Designing a minibinder against a RiboL-PSP-HEPN domain-containing protein

Target, from Alphaproteobacteria (possibly one domain of the protein): MEEKDIADFMLKASKFEFFLVNRDASLAHTNAVGGLIVITGVNWTRVAQRVEANFPFHSFDFASSGFEIFAQTAPQYLVIKHDGRLGWDCDNEPIASWDWLLSRSYAQLRNNVAHGNKHQMPAPFTYDRTARFLPAGIALMNFIANRVFSEIDWDTPIFS

Starting binder, 63 residues: MKELTFEEFVDEFLKVLKEDGAEDFIKIVKELKKKYDESDKSEEEKLLAFMELAYLYYSFFKN

A model of the two together, with the target as the first chain:
Amino acid sequence: MEEKDIADFMLKASKFEFFLVNRDASLAHTNAVGGLIVITGVNWTRVAQRVEANFPFHSFDFASSGFEIFAQTAPQYLVIKHDGRLGWDCDNEPIASWDWLLSRSYAQLRNNVAHGNKHQMPAPFTYDRTARFLPAGIALMNFIANRVFSEIDWDTPIFS
Amino acid sequence: MKELTFEEFVDEFLKVLKEDGAEDFIKIVKELKKKYDESDKSEEEKLLAFMELAYLYYSFFKN
């Protein structure tokens, strides 16, 4: 059940990120792999520039956005402690720009989800903490797709 | 080569997956290709769907 929510978020995040790079190739990181040019990720700084141009960060109404938690705190990230065991840490610096919100809060959430999909996460990783960020991640995806890129139908299932 | 056909894209993607040892993903790609070959979707629709599948693999499953 809870693993289903993580998997559903991961698929939605993948679809969101592909939507961005398909809409505008300048938002993509690419690499050549075999006979393919592969999109390997999103340039979050360029996405943040598009968001900033339409919705300046310092005047944005985060309280009504559905993703205020991303501006207040970043999701935890894995570290290797001095004894060699895995643990969790977090960045205590305030989120002060769309670039930081996307590259530190959103990107960390999707990385935490990807690690959870591999089901070898250390004990400090908890579904409950990640699950508190999942609705905010979906709200952020919808906000960017709908309000910055004017697209309502970005999340059409691969199979239909 | 300017553009790949759907068939060419899937063949190249499967080669990459084989080199990576991604056996579960190879199975998914083959099953989905069979479904799409039997569908009435256009060449462009098929290519877009499998480019998205490749993004899922590279961004969430590889490494």
């Amino acid at each position: 059940m809870e693993e289903k929510d993580i998997a559903d978020f991961m698929l939605k995040a993948s679809k969101f990120e592909f939507f961005l790079v398909n809409r505008d190739a300048s938002l993509a990181h690419t690499n050549a792999v075999g006979g393919l040019i592969v999109i390997t990720g999103v340039n979050w700084t360029r996405v943040a520039q598009r968001v900033e141009a339409n919705f300046p960060f310092h005047s944005f109404d985060f309280a009504s956005s559905g993703f205020e938690i991303f501006a207040q705190t970043a999701p935890q990230y894995l570290v290797i402690k001095h004894d060699g065991r895995l643990g969790w840490d977090c960045d205590n610096e305030p989120i002060a720009s769309w670039d930081w919100l996307l590259s530190r809060s959103y990107a960390q959430l999707r990385n935490n989800v990807a690690h959870g999909n591999k089901h070898q996460m250390p004990a400090p990783f908890t579904y409950d903490r990640t699950a508190r960020f999942l609705p905010a991640g979906i709200a952020l995806m919808n906000f960017i797709a709908n309000r910055v890129f004017s697209e309502i139908d970005w999340d059409t299932p691969i199979f239909s | 080569m300017k553009e790949l056909t759907f068939e060419e894209f899937v063949d190249e993607f499967l080669k990459v997956l084989k080199e990576d040892g991604a056996e579960d993903f190879i199975k998914i790609v083959k099953e989905l290709k069979k479904k799409y070959d039997e569908s009435d979707k256009s060449e462009e629709e098929k290519l877009l769907a499998f480019m998205e599948l490749a993004y899922l693999y590279y961004s969430f499953f590889k490494n």

The site on the target includes a helical face bearing M10, L11, A13, S14, K15, E17 and F18, with R110 nearby. Beside it lie a hairpin running from V33 to V42 and the C-terminal residues I158 and F159. The starting binder meets the hairpin with helix 1, the C-terminal residues with helix 2, and much of the site with helix 3. All structures and effects described here are computed, and none has been confirmed by experiment. Each mutant is compared with the running best, which at first is the starting binder.

The first mutant is F60L. Binder F60, near the end of helix 3, packs against target M10, A13, S14 and R110. Predicted binding is much weaker with the edit. The model cannot place the mutant reliably, so there are no new contacts to describe. Leucine is also hydrophobic, which suggests that this spot needs the size or flat face of the ring as well.

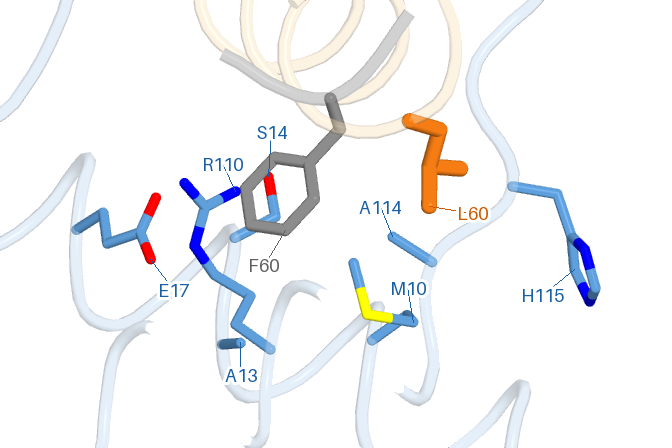
F60L near target M10, A13, S14 and R110, with the old side chain in gray, the new one in orange and target residues in blue. Throughout, dashed lines are the polar contacts of just the one model drawn; some don't hold up in repeat predictions, and the text doesn't count them.

E12M edits binder helix 1, where the glutamate rests on target L36 in the hairpin. The mutant scores below the running best, and its position on the target is uncertain. Methionine might seem a natural partner for a leucine, but a position at the rim of an interface may be better served by a side chain that also tolerates water.

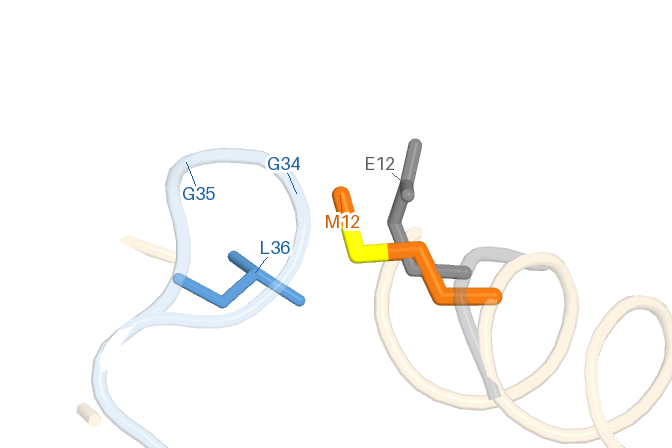
E12M beside target G34, G35 and L36.

In E52L, the residue replaced is a helix 3 glutamate that forms a salt bridge with target K15 and packs against F18 and I158. The edit is predicted to be strongly deleterious, and no dependable complex emerges. Leucine could supply nonpolar contact but cannot pair with a lysine, so the lost salt bridge is a likely cause.

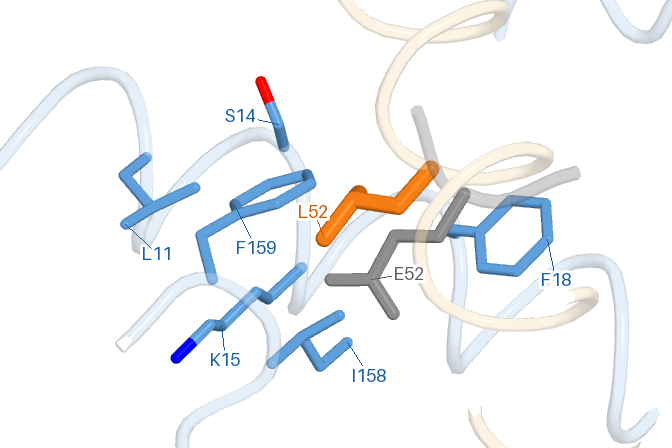
E52L among target K15, F18 and I158.

Y58V swaps a binder tyrosine lying on target V33 and V38 for a small branched residue. It is predicted to be neutral, and the running best keeps Y58. The valine only grazes target V38 and T40, and the backbone hydrogen bond from binder S59 to target R110 disappears. The ring's contact with the hairpin seems to contribute little.

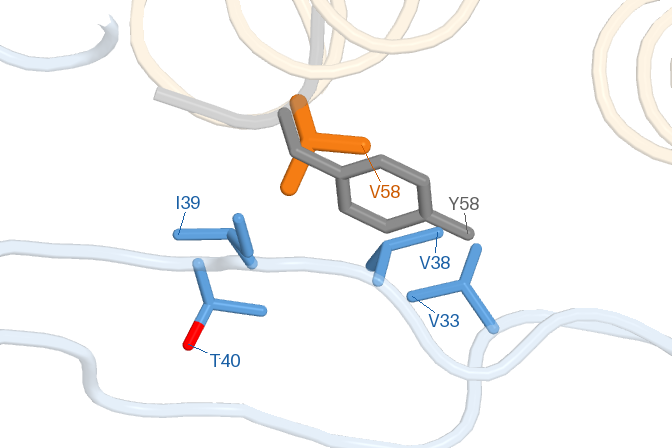
Y58V next to target V33, V38 and T40.

E52D shortens the binder side chain that pairs with target K15 and touches F18 and I158, while keeping its charge. By the model, this mutant is far less likely to bind. It has no trustworthy pose, but the result implies that negative charge alone is insufficient. The extra methylene of glutamate may be needed to reach the lysine and cover the hydrophobic neighbors, and aspartate also suits helices less well.

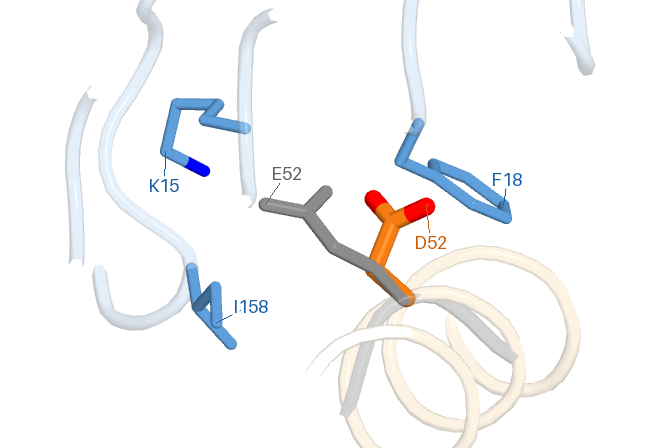
E52D laid onto the earlier design's pose, with target K15, F18 and I158.

The next mutant, Y55F, removes the hydroxyl from binder Y55, which hydrogen-bonds to target E17 and packs on E17, F18, I39 and G41. This is predicted to weaken binding greatly, and the model settles on no clear binding arrangement. Because the ring is retained, the result points to the hydroxyl. Without it, the E17 carboxylate may be left partly buried and short of a partner.

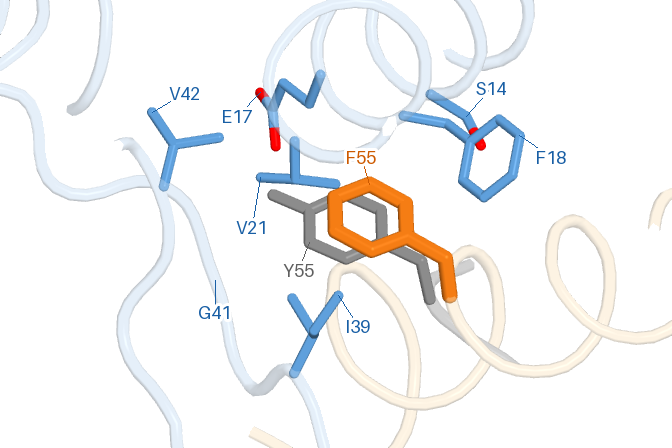
Y55F with target E17, F18, I39 and G41.

F61V shrinks a residue near the binder's C-terminus that leans on target M10. Predicted binding is about the same, and the edit is not kept. The M10 packing goes, while the backbones of binder V61 and F60 now hydrogen-bond to target K118. Either these bonds offset the loss or the original packing is worth little.

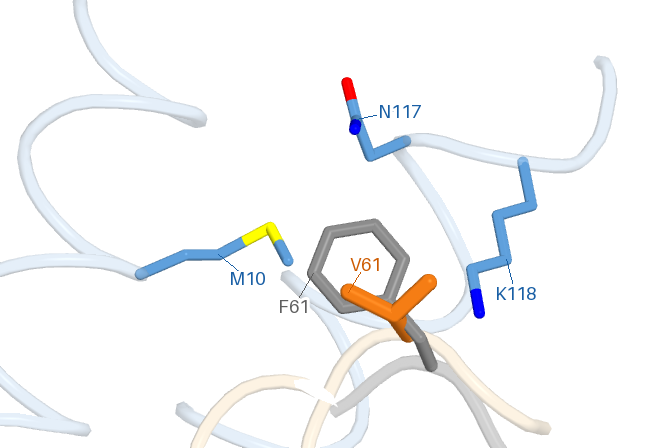
F61V near target M10 and K118.

E12Y puts an aromatic ring in place of the binder glutamate that touches target L36. The edit is predicted to be deleterious, and the mutant's placement is too uncertain to read contacts from. As with methionine, a larger, uncharged and more hydrophobic side chain is no help. Glutamate may suit this edge better, though its starting contact does not explain why.

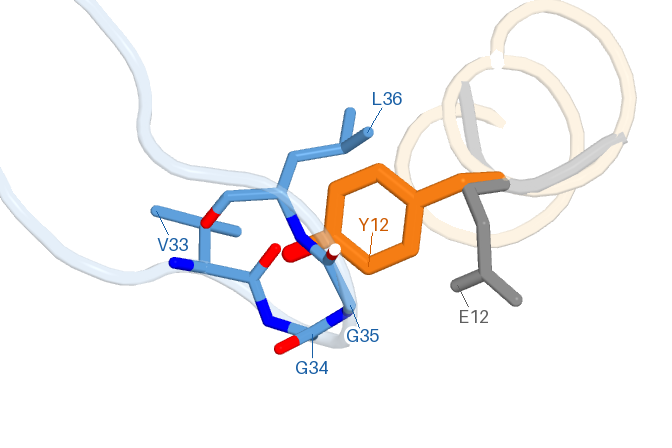
E12Y laid onto the earlier design's pose, beside target V33, G34, G35 and L36.

With E52N, a short neutral amide replaces the binder's salt-bridge partner for target K15, which also packs on F18 and I158. The mutant scores below the running best, though by less than the leucine and aspartate mutants. It too lacks a reliable pose, so the smaller drop is unexplained. All of these substitutions are consistent with a need for both the length and the charge of glutamate.

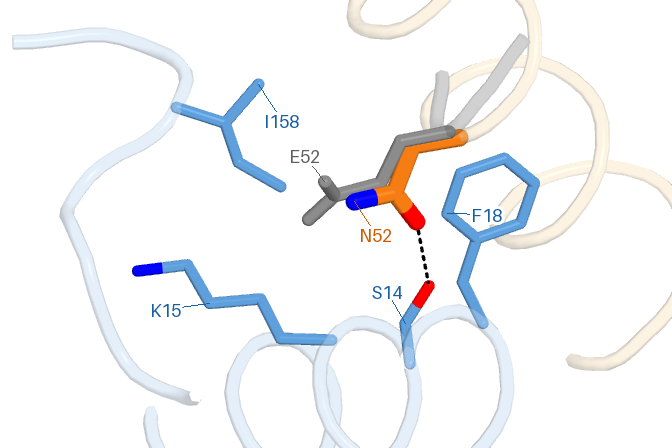
E52N with target K15, F18 and I158.

N63G edits the binder's C-terminal residue, whose backbone hydrogen-bonds to target K118. The model sees essentially no difference in binding, so N63 stays. The glycine makes no lasting contact with the target. Chain ends are often mobile, and a hydrogen bond there probably adds little.

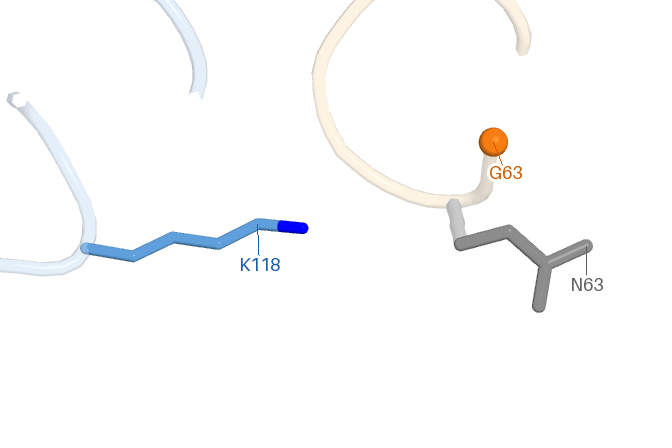
N63G near target K118.

Y55K offers a positive charge in place of the binder tyrosine that bonds to target E17 and lies against F18, I39 and G41. Predicted binding is far weaker, with no convincing docked structure. Lysine could in principle pair with E17, but it lacks the ring's broad surface and is costly to bury. Taken with Y55F, this suggests that the position needs the ring and hydroxyl together.

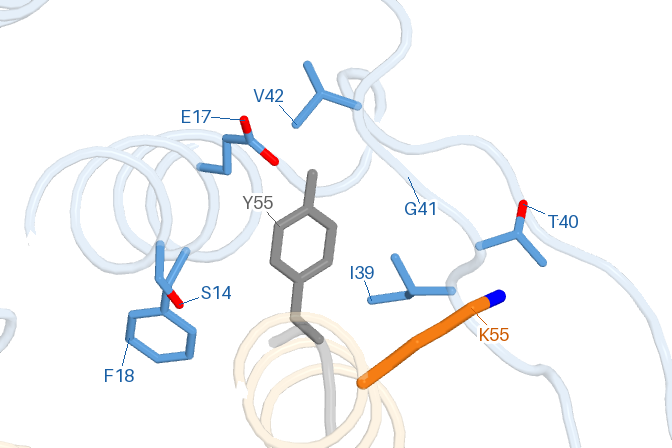
Y55K among target E17, F18, I39 and G41.

F60E introduces an acid where the binder's phenylalanine contacts target M10, A13, S14 and R110. The edit is predicted to be severely deleterious, and the model cannot position the mutant with confidence. Any attraction to R110 apparently fails to make up for the ring, and target E17 is close enough to be a possible source of repulsion. Like F60L, this result fits a preference for a large aromatic side chain.

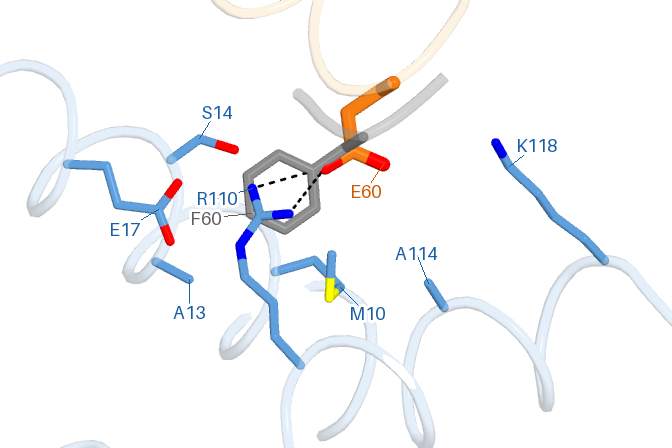
F60E near target M10, A13, S14, E17 and R110.

A54L enlarges a helix 3 alanine that has no persistent contact with the target. The mutant scores far above the running best and takes its place, so L54 is carried forward. The leucine packs on target L36. Elsewhere, binder E12 gains contact with target G35, and binder Y55 touches target S14 while leaving G41. Binder F60 loses contact with target A13, and binder S59 loses its backbone bond to target R110. The leucine probably fills a gap beside the hydrophobic hairpin, although the small shifts across the interface may also contribute.

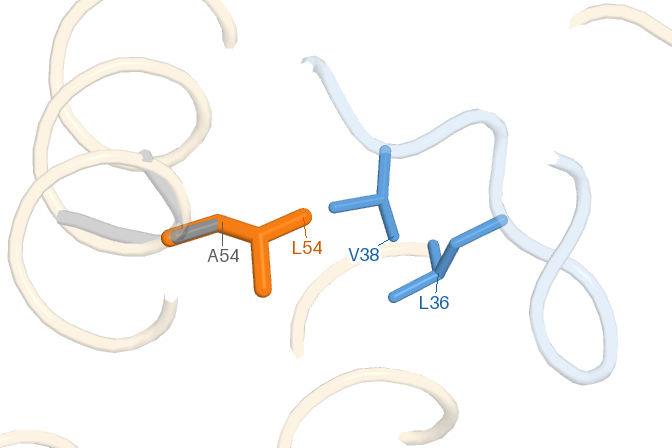
A54L facing target L36 and V38.

S59N is made on the L54 design, where the binder's serine only brushes target R110 and A114. It is predicted to strengthen binding, and the mutant, carrying both L54 and N59, becomes the running best. The asparagine hydrogen-bonds to the backbone of target I39, packs on T40 and restores the backbone bond to R110. Binder Y58 gains contact with target T40, and binder F60 with target A13 and E17, while a backbone bond from binder K62 to target K118 is lost. The longer amide likely reaches a backbone group on the strand that serine is too short to satisfy.

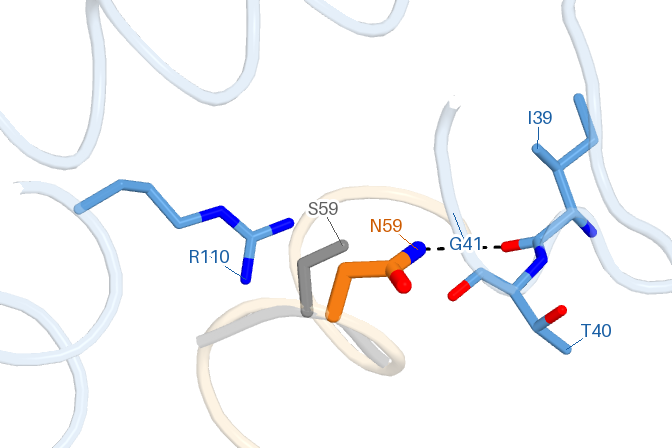
S59N with target I39, T40, G41 and R110.

Y36I edits binder helix 2, where the tyrosine hydrogen-bonds to the backbone of target I158 and packs on F159. The mutant is much less likely to bind, by the model, and is dropped. No reliable pose is available. Isoleucine offers neither a hydroxyl nor an aromatic ring, so it probably loosens the hold on the target's C-terminus, but this edit cannot tell which feature matters more.

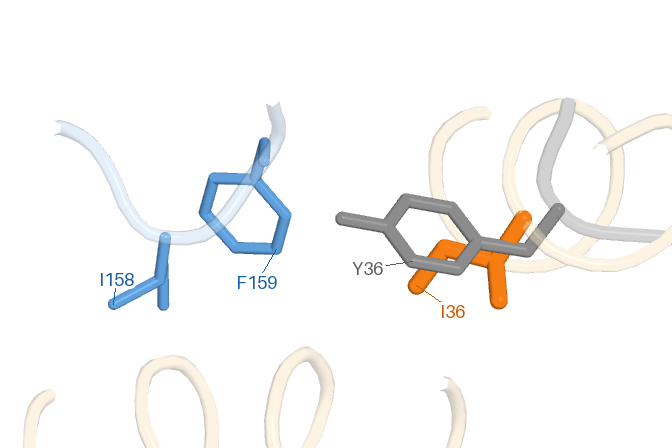
Y36I laid onto the earlier design's pose, with target I158 and F159.

L56Q places a polar side chain at a helix 3 position that packs against target L11 and S14. Predicted binding is weaker, so L56 is retained. The glutamine still touches S14 but no longer L11. The likely cost is the leucine-to-leucine contact, which the amide replaces with no new hydrogen bond to the target.

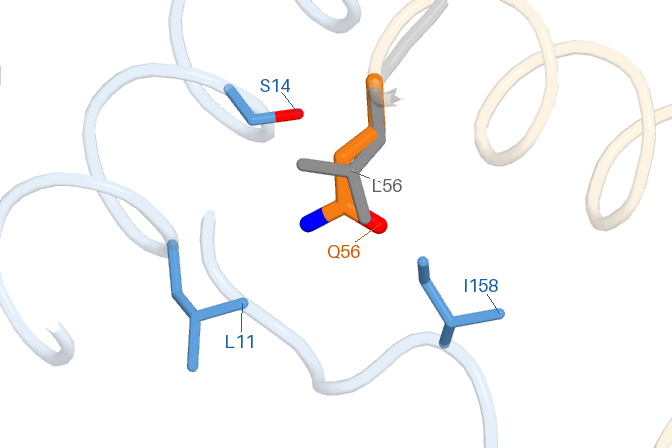
L56Q beside target L11, S14 and I158.

The best design overall carries A54L and S59N. It scores far above the starting binder, and its interface is predicted with confidence. In its final model, binder E12 also hydrogen-bonds to the backbone of target G35. The L54 contact with target L36 is not among the steady ones there, so that explanation for the gain remains tentative.

Final binder: MKELTFEEFVDEFLKVLKEDGAEDFIKIVKELKKKYDESDKSEEEKLLAFMELLYLYYNFFKN

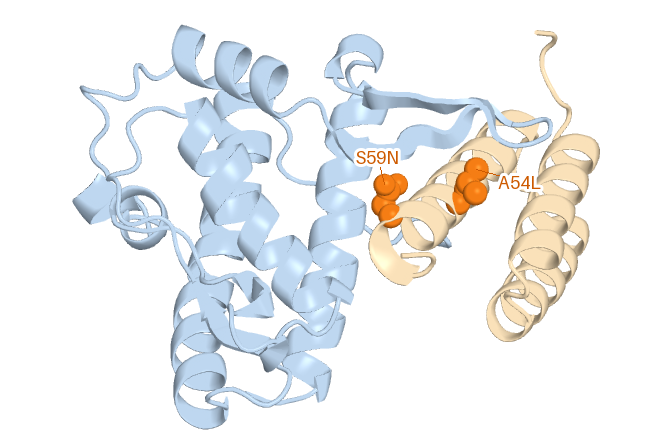
The whole final complex, with the target in pale blue, the binder in pale orange and the side chains that differ from the start as orange spheres.

The predictions favor a binder that grips this target mainly through helix 3. They call for glutamate at binder position 52 to pair with target K15, tyrosine at 55 to bond to target E17 and cover F18 and I39, and phenylalanine at 60 against target M10, A13, S14 and R110. Leucine is preferred at 56, against target L11, and at 54, facing the hairpin, while asparagine at 59 reaches the backbone of target I39. Outside that helix, they favor tyrosine at 36 for target I158 and F159, and glutamate at 12 beside target G35 and L36.

Binder positions 58, 61 and 63 accept the smaller residues tried with little predicted effect. The changes to avoid, by the model, are removing the ring at 36 or 60, losing the ring or hydroxyl at 55, shortening or neutralizing E52, making 56 polar and putting a bulky uncharged residue at 12. Even the conservative swaps E52D, Y55F and F60L are predicted to be very costly.